# Designing a minibinder against an ester cyclase

The target is an ester cyclase from Pseudomonadota, or possibly one domain of it.

Target sequence: MNSNDPKAVVERFNYEVIRDGNRACFEALMAPDFVNWSAPNEASRGAEAMWATFASVLRPAIADMEIHIHEQLCDGDKVTTRKSITGKHVGPLLGVDATGDDISIDVIDIVRIRDGQYVEHWGVNTLAAVVARLRERAVQPK

The site lies across several of the target's strands and extends onto neighboring loops and helices. The binder has 64 residues arranged in four helices.

Starting binder: MTIREIVEKVLEGQPKEEVEELVKILEKNPEWKEAFLKMVEENRENGGEEHHDYLFSLYVLLLQ

Co-folded model of the target and the binder:
């Protein structure tokens, strides 16, 4: 493994951390000064809040999770990833009880990598739209 | 709306460097632009205006 290859770092984070829940890998890949600019406020911009999104929000709600990296672009120390997170809705997700439906969350994010570690993260995703659709189906299961 | 205007709205509150980086990517890469615009449309059609409420709820969950 090339720990200084920014694309490889981001791929490892997606597969080992997001999909597989590997805490030791998460700790190894996160810089101590990491900031998630996509987080809604300063209280949730740290590494532990990002971990909680995966470990406490997404992974308990999504069975058979897969990460589909469609393309990555590297520009200097930044990696931009276009991906989808998929699986089956099997647990509570942001206030919506399990529906059994398929989930697909689309993501475009940008990560700044320094010395093989995540320093900053920006992104856009469709999680809110997915949850809204699941909520609509839960009210109208017919 | 222009691509820049859409990115500025989607990334509202994030550093301007992020806006410039994404705009550059979308203008140079048609497949990325198509994918991005599909994401924006999905958010709009499926309650994207309620987007802030879900982000606030996610914030509350992260603090637990």
């Amino acid at each position: 493994m090339n720990s200084n290859d920014p694309k490889a770092v981001v791929e490892r984070f997606n597969y080992e951390v997001i999909r597989d829940g590997n805490r030791a890998c998460f700790e190894a890949l996160m810089a101590p000064d990491f900031v998630n600019w996509s987080a809604p406020n300063e209280a949730s911009r740290g590494a532990e809040a990002m971990w909680a999104t995966f470990a406490s929000v997404l992974r308990p709600a999504i069975a058979d999770m897969e990460i589909h990296i469609h393309e990555q672009l590297c520009d200097g120390d930044k990696v931009t990833t276009r991906k989808s997170i998929t699986g089956k809705h099997v647990g509570p997700l942001l206030g919506v009880d399990a529906t059994g439906d398929d989930i697909s969350i689309d993501v475009i994010d940008i990560v700044r990598i320094r010395d093989g570690q995540y320093v900053e993260h920006w992104g856009v995703n469709t999680l809110a739209a997915v949850v809204a659709r699941l909520r609509e189906r839960a009210v109208q299961p017919k | 709306m222009t691509i820049r205007e859409i990115v500025e709205k989607v990334l509202e509150g994030q550093p301007k460097e992020e806006v410039e980086e994404l705009v550059k990517i979308l203008e140079k890469n048609p497949e990325w632009k198509e994918a991005f615009l599909k994401m924006v449309e999905e958010n709009r059609e499926n309650g994207g205006e309620e987007h802030h409420d879900y982000l606030f709820s996610l914030y509350v969950l992260l603090l637990q």

All structures here are modeled, so read every effect on binding as a prediction, not a measurement. Each round makes a change to the current lead, the best binder so far, which at first is the starting design.

## Helices 2 and 3

In binder helix 3, E42 rests against target T126 and forms a salt bridge with R133, close to the target's negative D106. Does E42D weaken or strengthen the association?

It is predicted to do neither, and E42 stays. The pose shifts, and the shorter aspartate loses target T126 but still pairs with R133 near D106. Preserving the charge probably preserves most of this position's contribution.

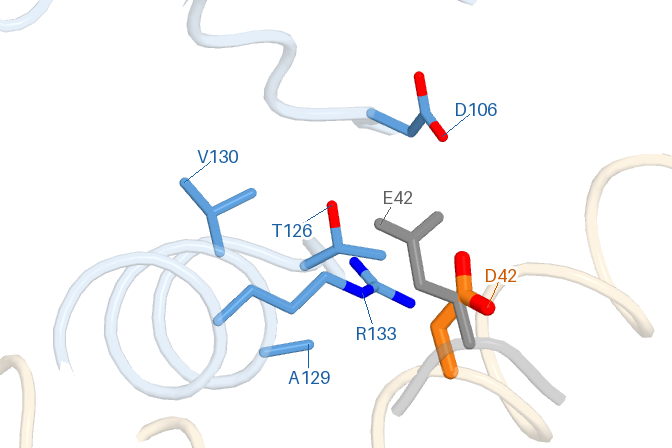
E42D with target D106, T126, A129, V130 and R133; close-ups show the old side chain in gray, the new in orange and target residues in blue. These views use one predicted model apiece and draw its polar contacts as dashes; the text goes by what most predictions agree on, which may be fewer bonds.

Binder W32, also in helix 3, hydrogen-bonds to target E71 and lies against L73, T80, T81, R82 and I108. Does W32Q give the target a stronger partner than the current lead?

No, a far weaker one is predicted, and W32 stays. The variant cannot be placed reliably on the target. Glutamine can donate a hydrogen bond, but presumably cannot replace the broad ring covering these strands.

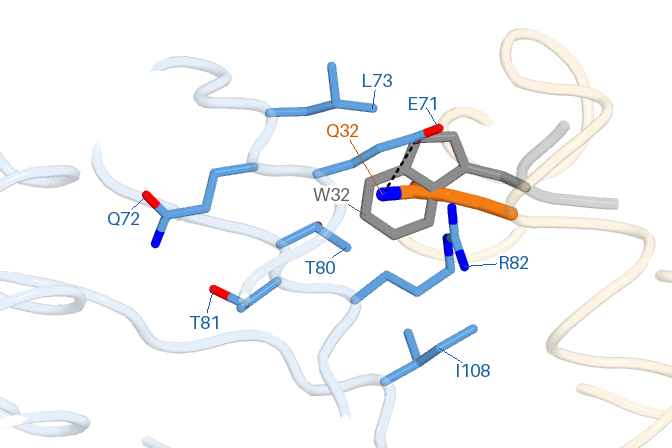
W32Q with target E71, Q72, L73, T80, T81, R82 and I108.

Farther along helix 3, binder N46 touches target A129. True or false: N46D changes binding very little.

False; predicted binding deteriorates, so N46 is retained. In a shifted pose, aspartate keeps target A129 and adds a salt bridge to R133, so the contacts do not explain the loss. One possibility is that the extra negative charge sits poorly beside the binder's own E42.

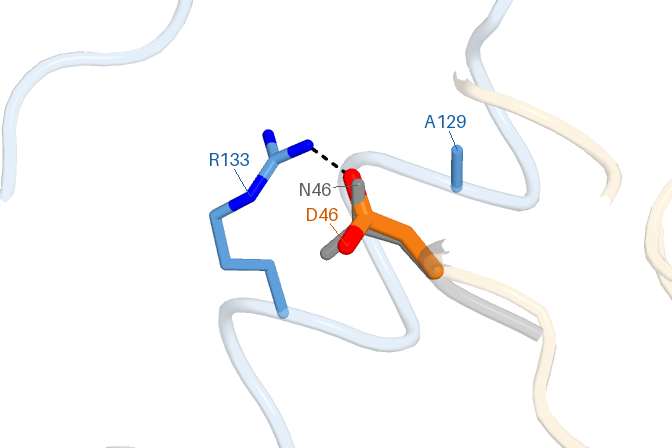
N46D with target A129 and R133.

In binder helix 2, K24 forms a salt bridge with target D75. Would K24H hurt how the binder sticks?

No, the prediction shows no real effect, and the lead stands. Histidine finds no lasting partner, while the pose shifts and binder F56 meets target P40. The bridge may be worth little, as is common where water competes for both charges.

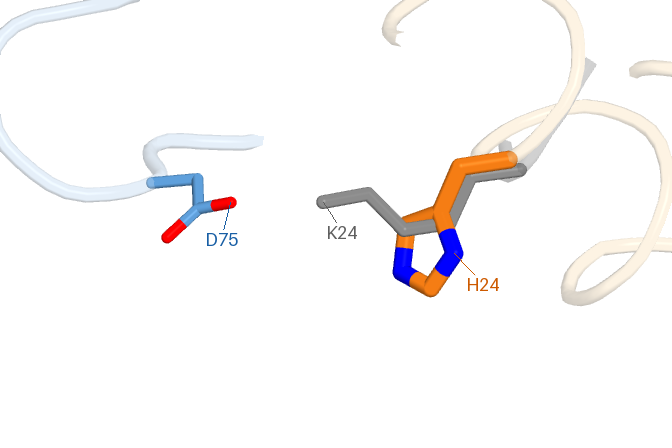
K24H with target D75.

Back in helix 3, binder N46 still rests on target A129. Does N46Q weaken or strengthen the association?

Neither, by prediction, so N46 remains. The pose shifts, and glutamine reaches target R133 as well as A129. Set beside the aspartate result, this suggests that the position accepts a longer neutral amide more readily than a negative charge.

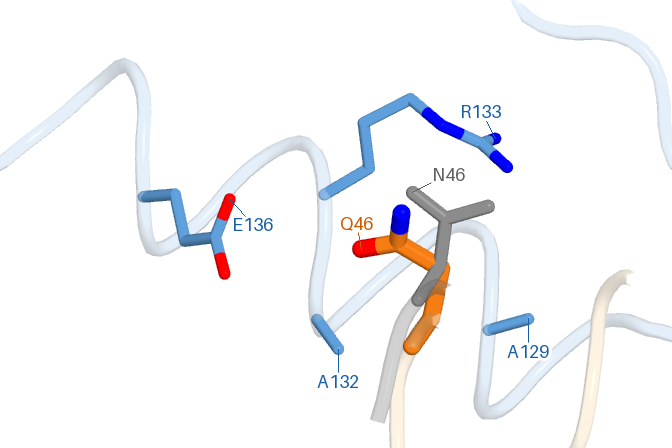
N46Q with target A129, A132, R133 and E136.

## The binder's first loop and the target's strands

Binder Q14, in the loop after helix 1, lies against target W37. Does Q14M make a stronger partner for the target?

Yes, a stronger one is predicted, and Q14M enters the current lead. Methionine keeps target W37 and also touches S38. Its flexible, nonpolar side chain probably suits the tryptophan ring better than an amide that prefers water.

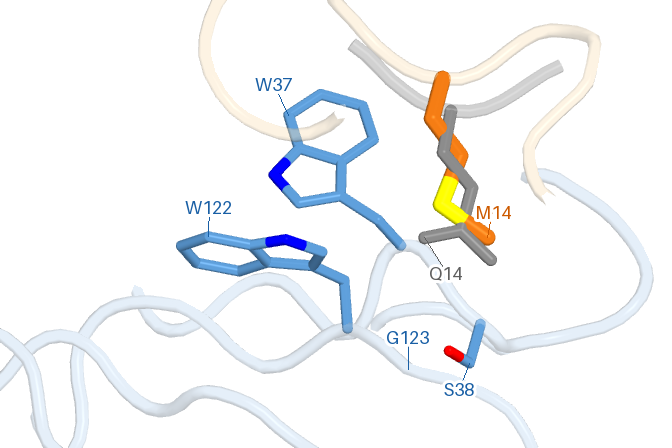
Q14M with target W37, S38, W122 and G123.

In binder helix 2, I25 sits against target T80 and I110. True or false: compared with the current lead, I25H changes binding very little.

False; modeled binding deteriorates sharply, and the change is dropped. Histidine touches target L73 instead, and the binder shifts. Binder L11 and E12 gain contact with target W122, and binder E18 pairs with target K78, but binder M14, P15 and E18 all leave target W37. A polar ring seems to fit poorly where the aliphatic side chain sat, with effects reaching the loop.

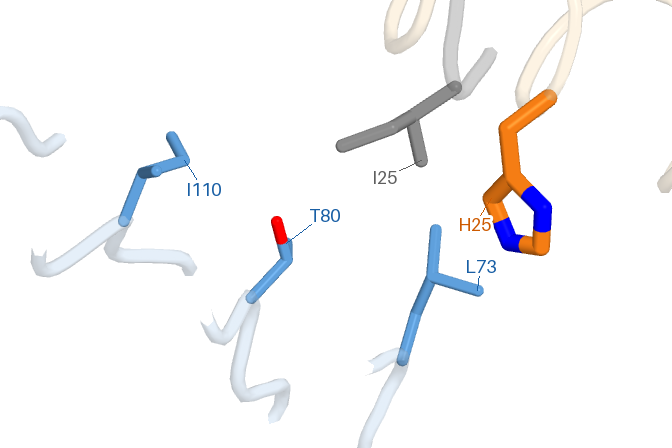
I25H with target L73, T80 and I110.

Binder W32 spans target E71, Q72, L73, T80, T81, R82 and I108 in the current lead, with its hydrogen bond to E71. Would W32S hurt the binder's hold?

Yes, it is predicted to hurt badly, so W32 is kept. As with glutamine, no dependable bound arrangement emerges. The failure of both smaller polar replacements suggests that the large aromatic surface anchors the binder.

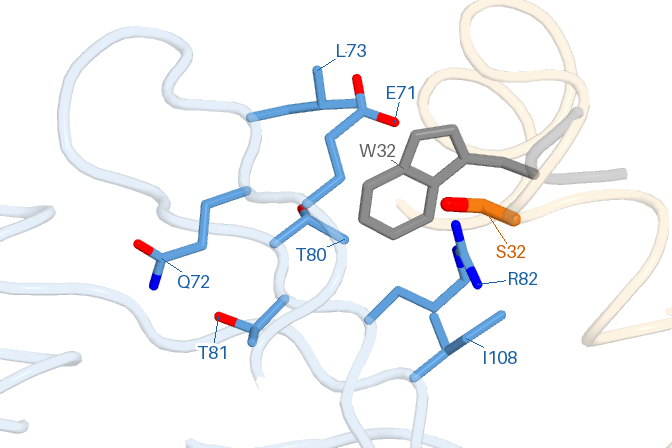
W32S laid onto the earlier design's pose, with target E71, Q72, L73, T80, T81, R82 and I108.

In binder helix 2, E18 touches target W37 and W122, makes a backbone hydrogen bond with W122, and sits near the target's negative E120. Does E18F weaken or strengthen the association?

It strengthens the predicted association, and E18F joins Q14M in the current lead. Phenylalanine contacts target W37, K78, I110 and E120. As the pose shifts, binder L11 meets target W122 and binder E17 approaches target K78 and D77, while binder V10, E21 and L22 lose contacts. The gain plausibly comes from removing a charge repulsion and adding nonpolar packing, though these effects cannot be separated here.

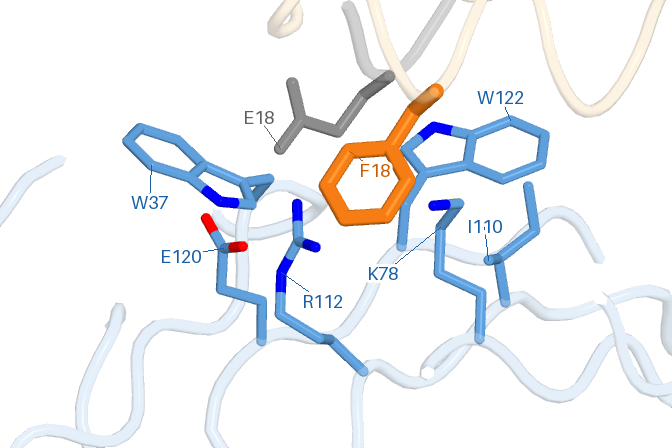
E18F with target W37, K78, I110, R112, E120 and W122.

Binder I25 now nestles against target L73 and T80. Does I25V offer the target a stronger partner?

No, an equivalent one is expected, and I25 stays. Valine holds the same neighbors, although binder L58 and Y59 lose some contacts. Unlike histidine, it keeps the branched, nonpolar character that this spot appears to need.

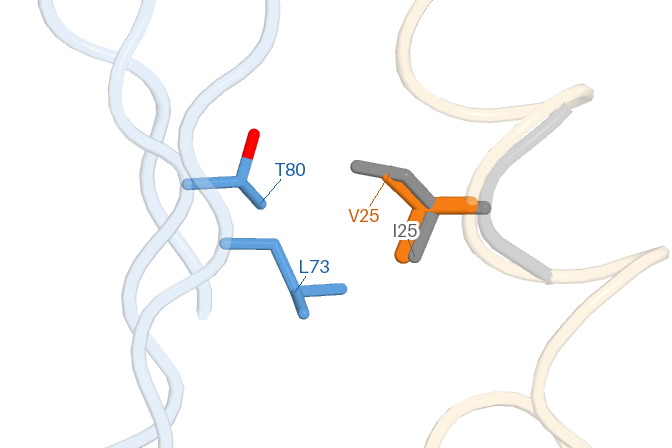
I25V with target L73 and T80.

## Helix 4

Binder Y54 leans on target L127. True or false: Y54H makes little difference to binding.

True, as modeled, and the lead is unchanged. Histidine has no persistent contact. In the shifted pose, binder F56 trades target P40 for L94, A128 and V131, while binder L58 leaves target T53 and V57. This helix may have several similarly favorable placements.

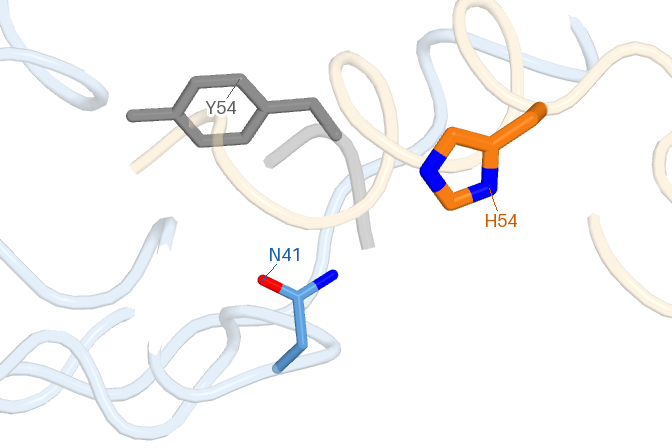
Y54H with target N41, the old binder laid onto the new pose.

Next door, binder D53 has no regular partner on the target. Would D53E hurt how the binder sticks?

No, it is expected to have no real effect, and D53 stays. Glutamate grazes target N36, S38, H121 and N125, while binder F56, L58 and Y59 lose contacts. Such glancing encounters probably add little.

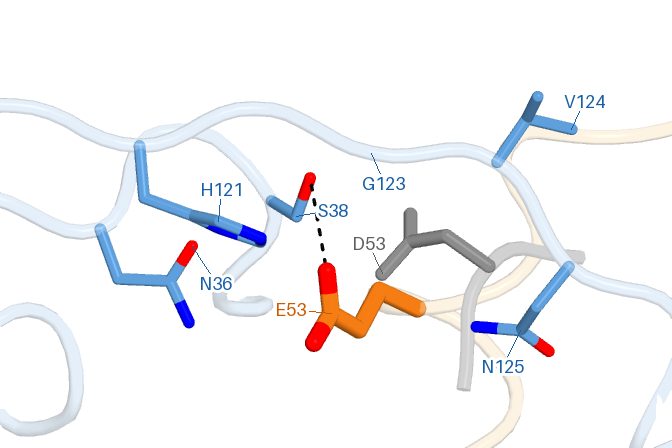
D53E with target N36, S38, H121, G123, V124 and N125.

Binder Y59 lies against target P40 and S44. Does Y59Q weaken or strengthen the association?

The computed answer is neither, so Y59 remains. Glutamine does not settle against the target, and the shifted pose separates binder F56 from target P40 and binder L58 from target V57. This aromatic ring apparently bears little load.

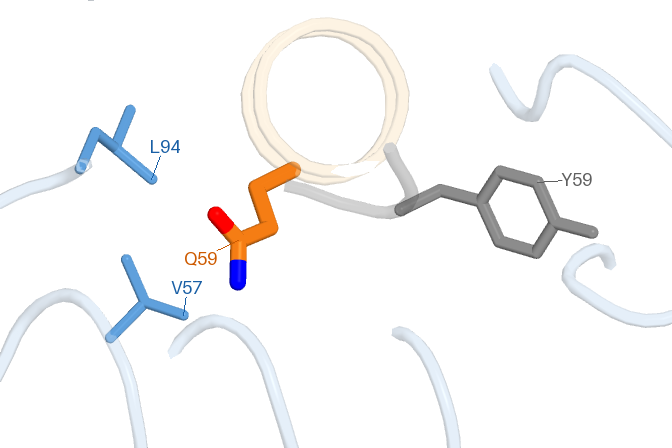
Y59Q with target V57 and L94, the old binder laid onto the new pose.

Binder D53 still lacks a consistent target contact. Does D53S make a stronger partner than the current lead?

No, the prediction is for an equivalent one, and the lead stands. Serine also finds no stable partner. The pose shifts, with binder F56 and L58 losing contacts, which again suggests that this helix's packing matters little.

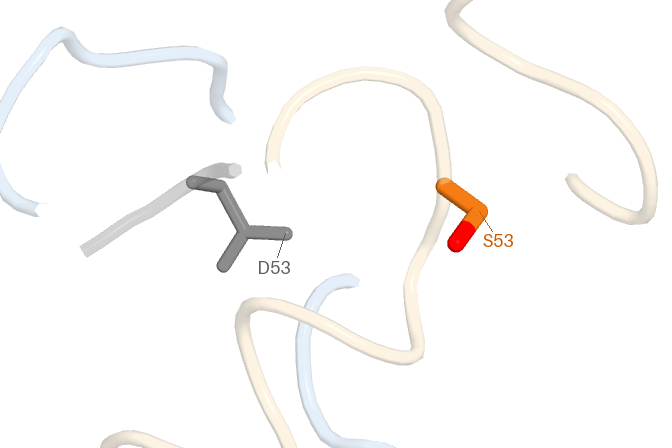
D53S with the old binder laid onto the new pose and no target residue near enough to draw.

## Helices 1 and 2

In binder helix 1, L11 presses against target W122. True or false: L11M leaves binding much as it is.

False; predicted binding improves, and L11M is added to the current lead. Methionine keeps target W122. The pose shifts so that binder F18 gains target R112 and leaves W37, while binder L58 leaves target T53 and V57. The unbranched chain may fit the tryptophan better, but the contacts alone do not settle the reason.

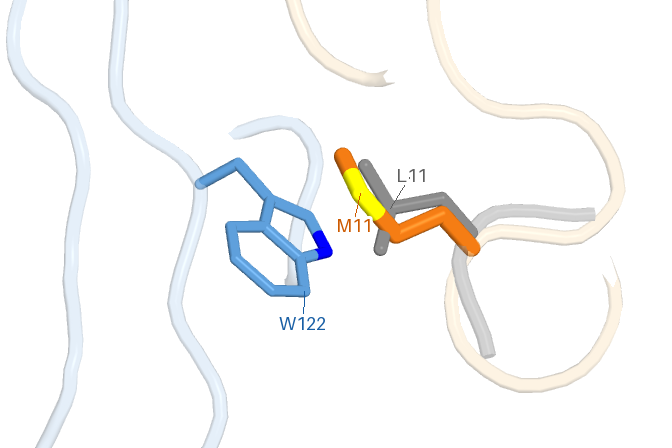
L11M with target W122.

Binder K24 still forms its salt bridge to target D75. Would K24G hurt the binder's hold?

No, little effect is predicted, and K24 stays. The pose shifts, and glycine makes no sustained contact. Since histidine and glycine both give up the bridge without evident cost, it appears dispensable.

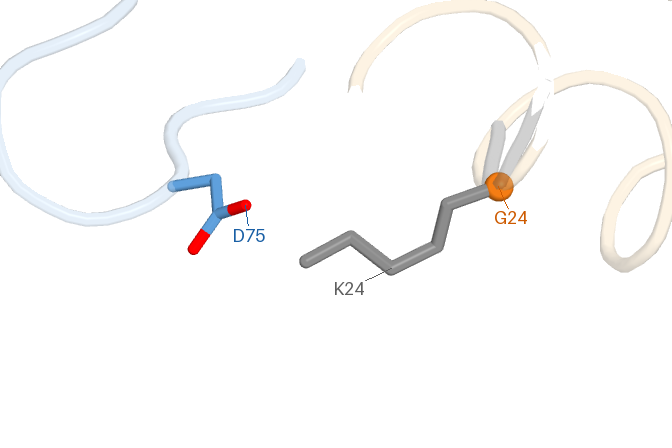
K24G with target D75.

## The whole interface

The best design carries L11M+Q14M+E18F and is predicted to bind far better than the starting binder, with a confidently modeled interface.

Final binder: MTIREIVEKVMEGMPKEFVEELVKILEKNPEWKEAFLKMVEENRENGGEEHHDYLFSLYVLLLQ

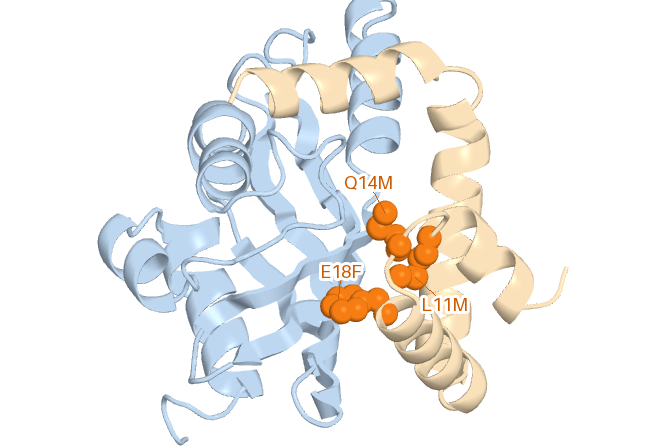
The final complex, with the target pale blue, the binder pale orange and the side chains of L11M+Q14M+E18F as orange spheres.

The predictions favor a binder that covers the target's strands with nonpolar side chains. They call for tryptophan at binder position 32, lying over target L73, T80 and I108 and hydrogen-bonding to E71, and for isoleucine or valine at binder position 25. They also favor methionines at binder positions 11 and 14, around target W122 and W37, and phenylalanine at binder position 18, among target K78, I110, R112, E120 and W122. Binder F36, M39 and N43 contact the target's V124 to T126 stretch, though their importance is untested.

The choices to avoid, by these predictions, are smaller polar residues at binder position 32, histidine at 25, aspartate at 46 and glutamate at 18, beside target E120. Binder positions 24, 42, 53, 54 and 59 tolerate the changes tried without benefiting. On this surface, well-fitted nonpolar packing is a better guide to predicted binding than the presence of a salt bridge.